# Editing a nanobody against an IrrE N-terminal-like domain-containing protein

Target, from Brevibacterium: MKNLFALAESKGIKVQEVQLRAFRGFYVKEVKIIVVSSLLNTAQKRTTLAHELGHAHYGDEAVLDQPMHEWQERRADEWAAQFLIAPQQYAEAESLHGPHPGAIAQHLNVTRELTEVWQTLIRKAA

Starting nanobody, numbered sequentially along the chain: QVQLVESGGGLVQAEGSLRLSCLVSGDTSNYLSLGWYRQAPGKQREFVARIFRDGFTAYADSVRGRFTISKDNSKKTLYLQMGSLQPEDTAVYYCRLDLRRIYWGQGTQVTVSS

A model of the two together, with the target as the first chain:
Amino acid sequence: MKNLFALAESKGIKVQEVQLRAFRGFYVKEVKIIVVSSLLNTAQKRTTLAHELGHAHYGDEAVLDQPMHEWQERRADEWAAQFLIAPQQYAEAESLHGPHPGAIAQHLNVTRELTEVWQTLIRKAA
Amino acid sequence: QVQLVESGGGLVQAEGSLRLSCLVSGDTSNYLSLGWYRQAPGKQREFVARIFRDGFTAYADSVRGRFTISKDNSKKTLYLQMGSLQPEDTAVYYCRLDLRRIYWGQGTQVTVSS
Repeated sequence: MKNLFALAESKGIKVQEVQLRAFRGFYVKEVKIIVVSSLLNTAQKRTTLAHELGHAHYGDEAVLDQPMHEWQERRADEWAAQFLIAPQQYAEAESLHGPHPGAIAQHLNVTRELTEVWQTLIRKAA
Repeated sequence: QVQLVESGGGLVQAEGSLRLSCLVSGDTSNYLSLGWYRQAPGKQREFVARIFRDGFTAYADSVRGRFTISKDNSKKTLYLQMGSLQPEDTAVYYCRLDLRRIYWGQGTQVTVSS
């Protein structure tokens, strides 16, 4: 497994867990803090932290344009999928469970939604 | 149509206090965060404080411990309580709303005399 906390530290980003009811997490660019909801399960926390690190990687800012906002969210998800899911780990999970994103996600300890993002990325690359 | 209207600026002596308000109008129930930014003459606009819908707050190092950001959802109003003011705090203060897009107010002048 790649170490998300080591990556955050290397970028000078502090990670805090806080009880959030409206959001899974967010990146506060102005002070380099990622907040992750303490209400999430382990797979959700890992996926959320990787997603917010994706925003930090790209230097994302709030934008005036809805299609640009959606694009920023998509590329943060794609970054998180590529960071958390190695091709070899995916292949092993798929060989054990079939191409079922829910079973693969449980094996990889990520969300089902992130596994689907990864599957979509590999289809496009083919 | 979203509108932000700042008020409460003015002239104050060093070490004094001031409270800024920002009235938010329009359909803003799904906002991410509200914030205060400031711009002194000849300088770029800089971050002061930010409050998220869930209540999480963040402050620039230069104002931490002296300024307090808060909101009253029933009044649709964002506040900035400024204490221990210094001449360096002199600027136009802008309210910002992060929703689907960024909205800015027109600004309110704060002047701190030495």

All structures and outcomes here are computed predictions, judged at the binding interface, and none is measured.

## Round 1: Leu32Phe, Phe56Tyr, Arg100Gly

Is predicted binding weaker or stronger with these edits to the starting binder? Stronger, so this becomes the template, the best design so far and the basis for further edits.

In CDR1, Phe32 keeps leucine's contact with target Phe23 and also reaches Phe26. In CDR2, Tyr56 still packs against target Phe26 and Val35, adds Val18, and hydrogen-bonds to Gln16, as its new hydroxyl allows. In CDR3, Gly100 makes little contact, but its neighbours gain hydrogen bonds to the backbone of target Val63 and Leu64. Any of the edits could contribute.

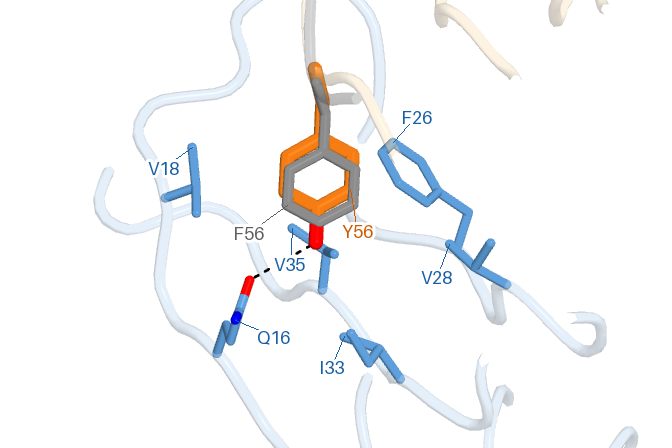
Phe56Tyr near target Gln16, Val18, Phe26 and Val35, with the old side chain gray, the new one orange and target residues blue. Only one of the repeated predictions is pictured each time, with dashes for its possible hydrogen bonds; the text follows the consensus of the predictions, so the two can differ.

## Round 2: Tyr56Phe, Gly100Arg, Ile102Thr

Do these edits reduce predicted affinity? Yes, and the template stays.

Phe56 keeps its packing but has no hydroxyl to offer target Gln16. Ile102 lay along target Ala62, Val63 and Leu64, with a backbone hydrogen bond to Val63, whereas the smaller, polar threonine only grazes Ala62. A new backbone bond from Arg100 to target Leu64 apparently cannot compensate.

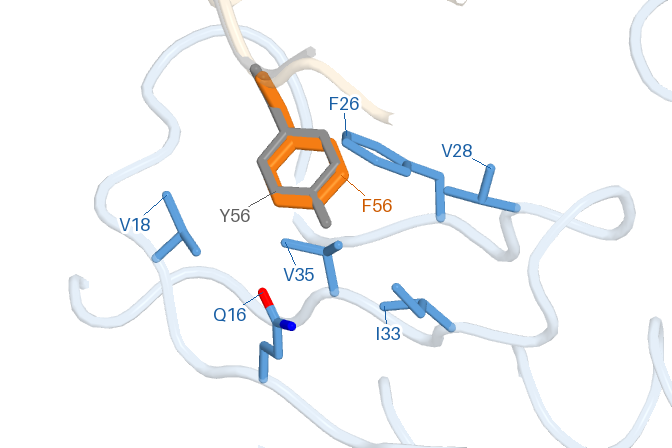
Tyr56Phe near target Gln16, Val18, Phe26 and Val35.

## Round 3: Phe52Leu, Gly100Asn

How do these edits rate for predicted binding? Very harmful, most likely.

The CDR2 ring of Phe52 spans target Phe26 and Val28, but leucine reaches only Phe26, and binder Tyr56 loses its own contact there. Asn100 gains a backbone bond to target Asp65, while binder Arg101 loses its bond to Leu64. Thinner aromatic packing is a plausible cause.

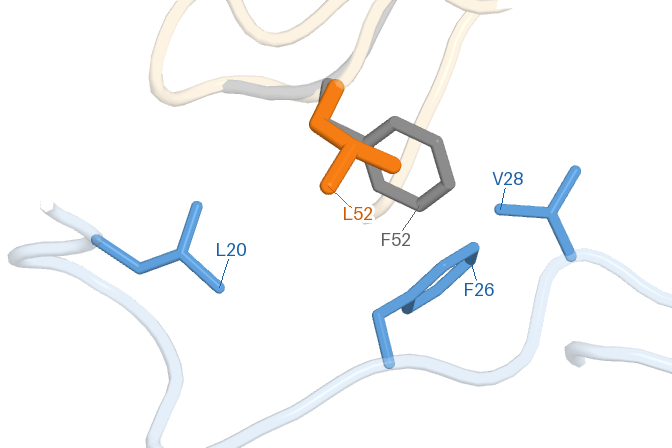
Phe52Leu near target Leu20, Phe26 and Val28.

## Round 4: Phe52Ile, Asp54Met

Is this variant predicted to bind more tightly or more loosely than the template? Far more loosely.

No reliable complex emerges, so only the old contacts offer clues. Isoleucine removes the ring at binder position 52. Methionine replaces a CDR2 carboxylate that hydrogen-bonds to the backbone of target Arg21 and Ala22, a role it is poorly suited to fill.

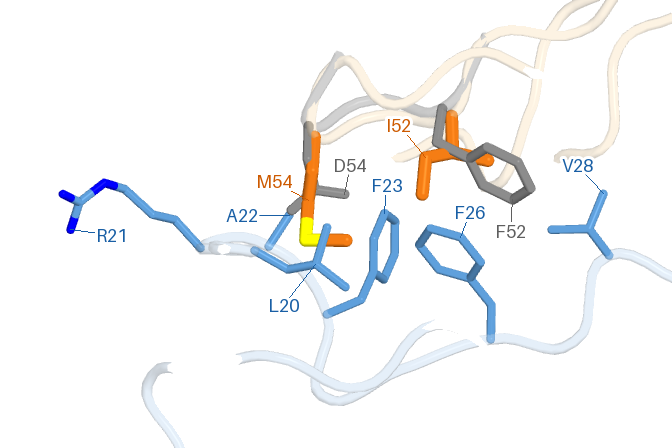
Phe52Ile and Asp54Met, laid onto the template's pose, near target Arg21, Ala22, Phe26 and Val28.

## Round 5: Phe52Tyr, Asp54Glu, Ile102Leu

Weaker or stronger, by prediction? Stronger, and all three edits enter the template.

Each keeps its position's chemistry. Tyr52 still covers target Phe26 and Val28, and Leu102 retains isoleucine's contacts. The longer Glu54 preserves the hydrogen bonds to the target loop and adds packing against Arg21. The backbone of binder Gly100 gains a bond to target His69, though framework Tyr37 loses one to target Glu30. No single edit can take the credit.

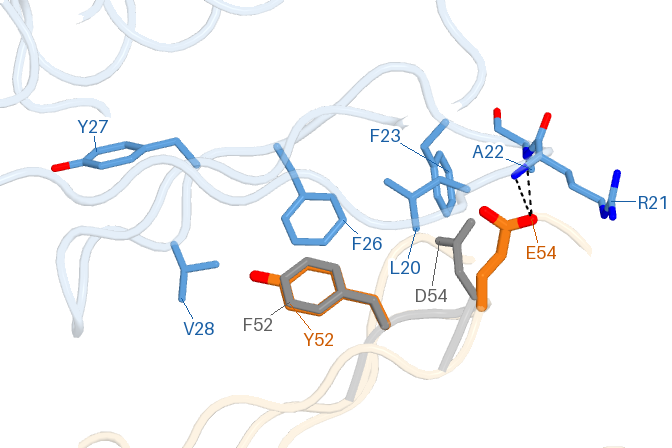
Phe52Tyr and Asp54Glu near target Arg21, Ala22, Phe26 and Val28.

## Round 6: Arg53Tyr, Gly100Gln

Does this pair lower the modelled affinity? It does, so the template stands.

In CDR2, Tyr53 rests against target Phe23 just as arginine did. Gln100 gives up glycine's bond to target His69 and only brushes Gln66, while binder Leu102 loses its backbone bond to Val63. A side chain at position 100 may disturb how CDR3 lies.

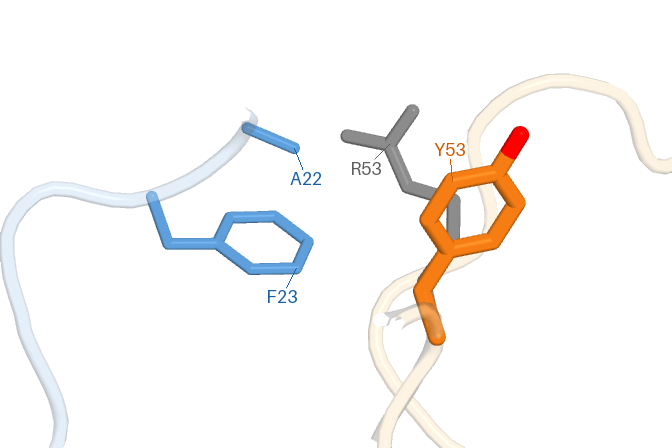
Arg53Tyr near target Ala22 and Phe23.

## Round 7: Tyr56Arg, Gly100Arg, Arg101Lys

What is the expected effect on binding? Severely harmful, most likely.

The variant cannot be placed on the target with confidence. Arg56 puts a charge where a ring met the hydrophobic target residues Val18, Phe26 and Val35. The other edits replace residues that hydrogen-bonded to target Leu64, Gln66 and His69, so the cause remains uncertain.

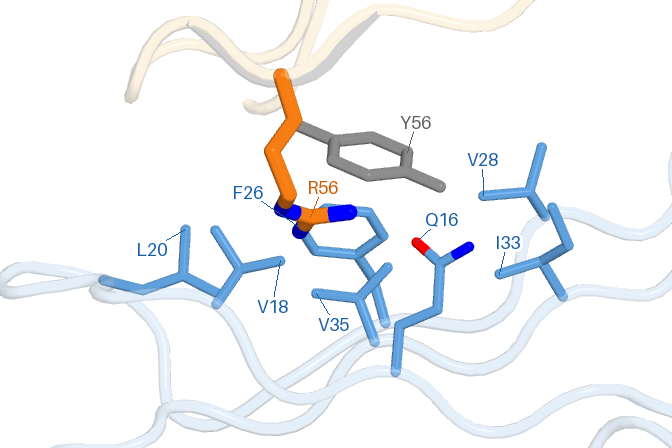
Tyr56Arg, laid onto the template's pose, near target Gln16, Val18, Phe26 and Val35.

## Round 8: Arg53Leu, Arg101Val

Should this variant bind more tightly or more loosely? More tightly, by prediction, and it becomes the template.

Leu53 keeps the contact with target Phe23, a natural partner for a nonpolar side chain. Val101 gives up arginine's hydrogen bonds to target Leu64 and Gln66 but packs along Leu64, Asp65 and Gln66. Compact packing may suit these sites better than long, charged side chains, though the edits are not tested separately.

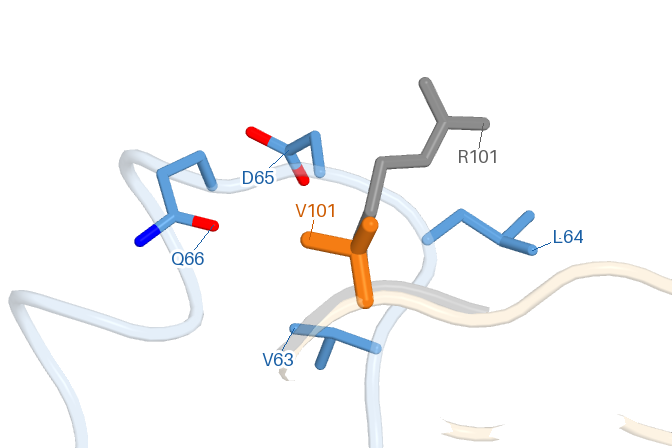
Arg101Val near target Val63, Leu64, Asp65 and Gln66.

## Round 9: Phe32Glu, Tyr52Ile, Leu102Ser

Is computed binding weaker or stronger? Much weaker.

No dependable binding arrangement is found. Glu32 brings a charge to the position facing target Phe23 and Phe26, Ile52 removes another ring, and Ser102 offers little to target Val63 and Leu64. Lost hydrophobic packing in all three binder loops is a likely explanation.

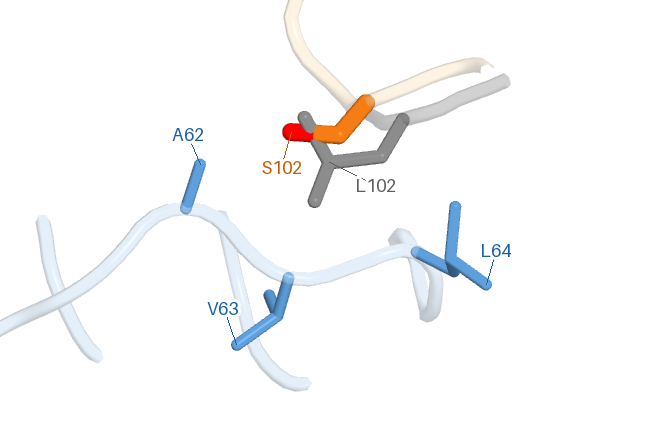
Leu102Ser near target Ala62, Val63 and Leu64.

## Round 10: Arg96Tyr, Gly100Thr, Leu102Tyr

Do these CDR3 edits reduce expected affinity? Yes, sharply.

Arg96 only skimmed target Ala62, and tyrosine finds no stable partner. Thr100 touches target His69 without glycine's hydrogen bond. Tyr102 keeps the backbone bond to target Val63 but packs only against Ala62, suggesting that a ring fits this stretch less well than leucine.

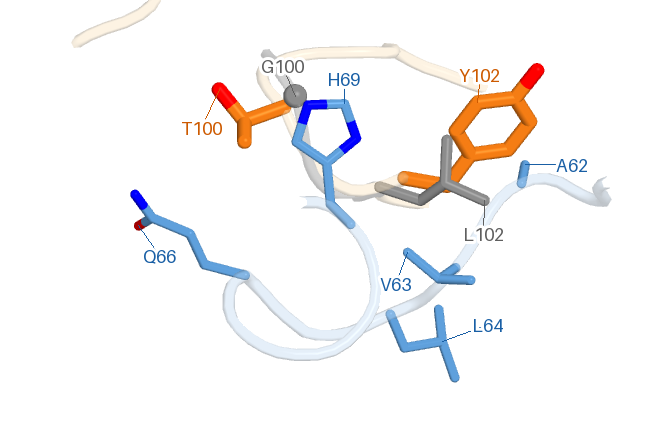
Gly100Thr and Leu102Tyr near target Ala62, Val63, Leu64 and His69.

## Round 11: Tyr52Leu, Gly100Lys

How does this pair rate in the model? Very damaging to binding, most likely.

The new contacts are unknown because the predicted complex is unreliable. As in round 3, the binder loses both the ring over target Phe26 and Val28 and the glycine beside His69. Either could matter.

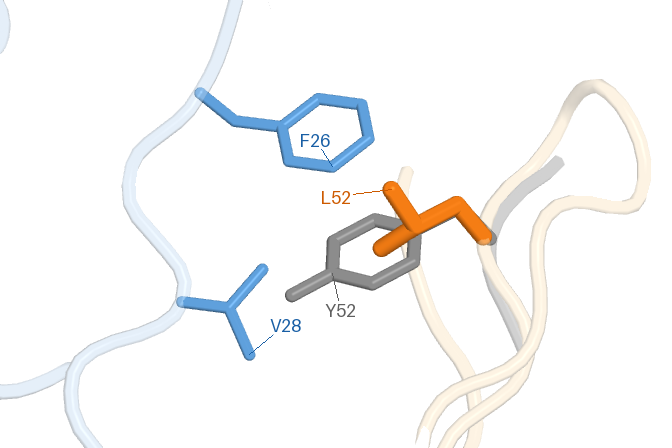
Tyr52Leu, laid onto the template's pose, near target Phe26 and Val28.

## Round 12: Val101Thr, Leu102Asp

Is a tighter or looser hold predicted? Far looser.

Threonine is about the size of valine but keeps only the contact with target Gln66. Asp102 still meets target Ala62 and Leu64, yet loses both packing and backbone bonding with Val63. Polar groups, especially a charge, probably sit badly against this largely nonpolar stretch.

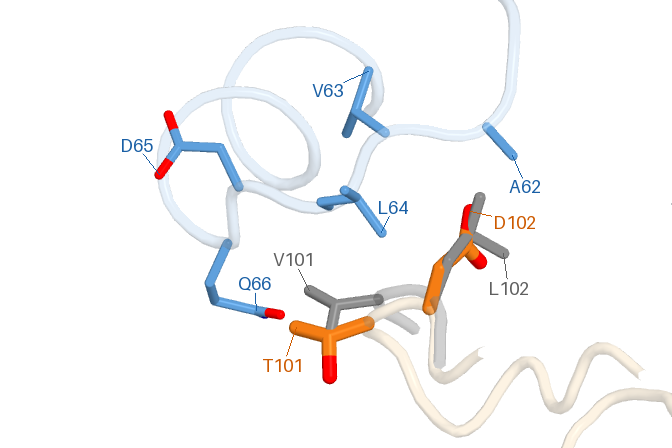
Val101Thr and Leu102Asp near target Ala62 through Gln66.

## Round 13: Tyr59Leu, Gly100Trp, Leu102Phe

Weaker or stronger in the prediction? Considerably weaker.

Position 59 in CDR2 hardly reaches target Val31 with either side chain. Trp100 grazes the target loop but loses the bond to His69, and Phe102 keeps leucine's packing without the backbone bond to target Val63. The added bulk may hold CDR3 away from its hydrogen-bonding partners.

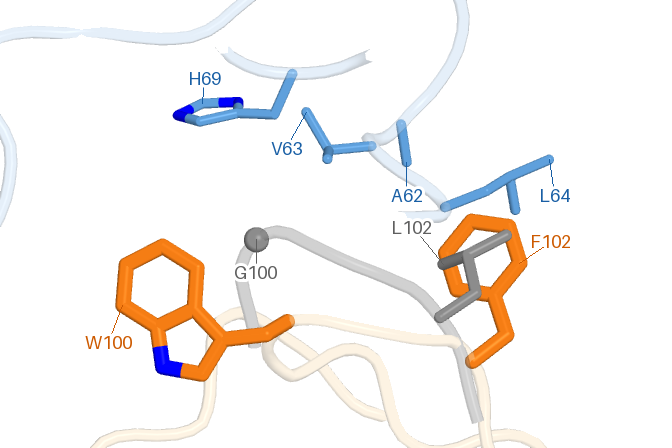
Gly100Trp and Leu102Phe near target Ala62, Val63, Leu64 and His69.

## Round 14: Arg50Lys, Asp98Leu, Gly100Phe

Does predicted affinity fall? Yes, steeply.

No trustworthy pose results. Arg50 in CDR2 formed a salt bridge with target Glu30, and lysine keeps the charge but changes its geometry. Asp98 in CDR3 scarcely touched target Ala62, while Phe100 again adds bulk beside His69. The old contacts cannot single out a cause.

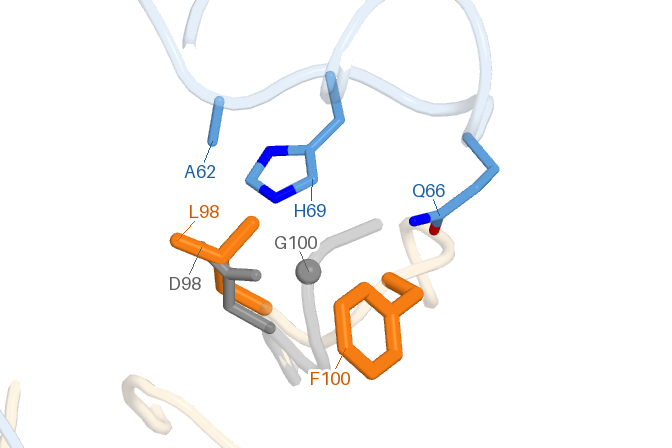
Asp98Leu and Gly100Phe, laid onto the template's pose, near target Ala62, Gln66 and His69.

## Round 15: Tyr56Phe, Val101Ala, Leu102Asp

What rating do these edits earn for modelled binding? Strongly harmful, most likely.

Phe56 again forfeits the hydrogen bond to target Gln16. The small Ala101 keeps only target Leu64, Asp102 makes just glancing contacts, and binder Gly100 loses its bond to target His69. Much of the CDR3 contact disappears, which probably contributes.

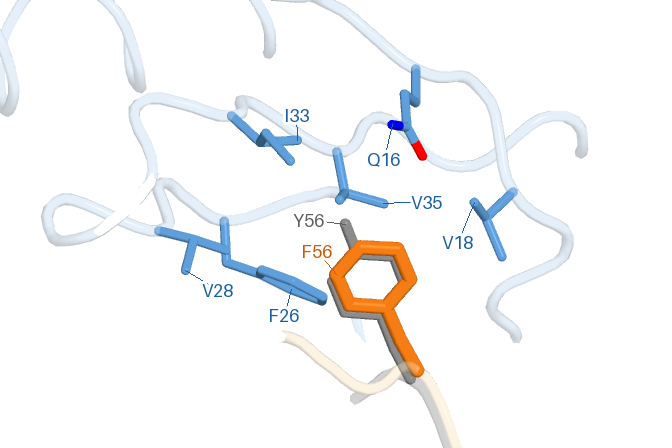
Tyr56Phe near target Gln16, Val18, Phe26 and Val35.

## Round 16: Leu53Ile, Glu54Ala, Tyr56Asn

Is this variant expected to bind more tightly or more loosely? Much more loosely.

The model finds no convincing complex. Ile53 stays nonpolar, but Ala54 has no carboxylate for the backbone of target Arg21 and Ala22, and Asn56 has no ring to cover Val18, Phe26 and Val35. Both losses plausibly undermine CDR2.

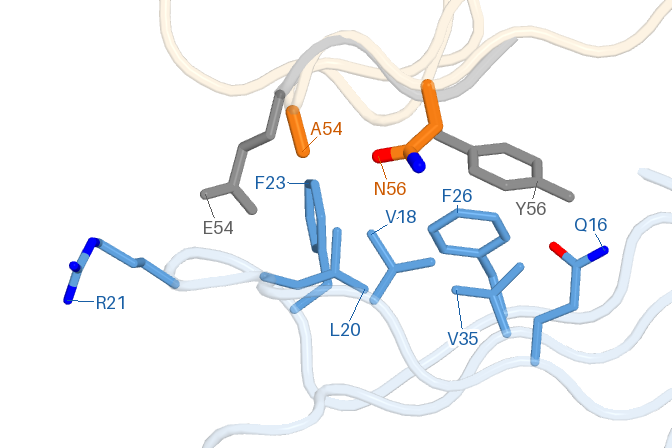
Glu54Ala and Tyr56Asn, laid onto the template's pose, near target Gln16, Arg21, Phe26 and Val35.

## The resulting design

The best design overall comes from round 8, with a confidently modelled interface and far better predicted binding than the start. It carries Leu32Phe, Phe52Tyr, Arg53Leu, Asp54Glu, Phe56Tyr, Arg100Gly, Arg101Val and Ile102Leu.

Final sequence: QVQLVESGGGLVQAEGSLRLSCLVSGDTSNYFSLGWYRQAPGKQREFVARIYLEGYTAYADSVRGRFTISKDNSKKTLYLQMGSLQPEDTAVYYCRLDLGVLYWGQGTQVTVSS

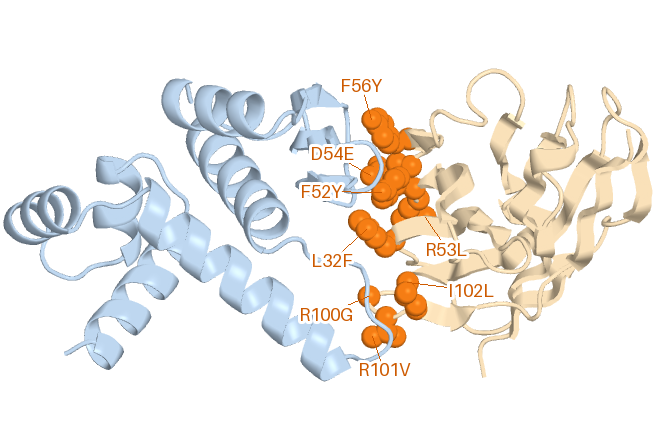
The whole final complex, with the target pale blue, the binder pale orange and side chains that differ from the start as orange spheres.

## What this target wants from a binder

The predictions favor aromatic rings at binder positions 32, 52 and 56, gathered around target Phe26, with tyrosine at 56 to reach Gln16. They favor leucine at 53 against target Phe23 and a carboxylate at 54 for the backbone of Arg21 and Ala22. Every improved design also keeps binder Arg50, the salt-bridge partner of target Glu30.

In CDR3, they favor glycine at 100, valine at 101 and leucine at 102, lying along target Ala62 through Gln66 with backbone bonds to Val63 and His69.

They point to avoiding non-aromatic residues at binder position 52, any side chain at 100, and polar or aromatic residues at 102. Because every round combines edits, these preferences are inferred from recurring patterns, and none is isolated.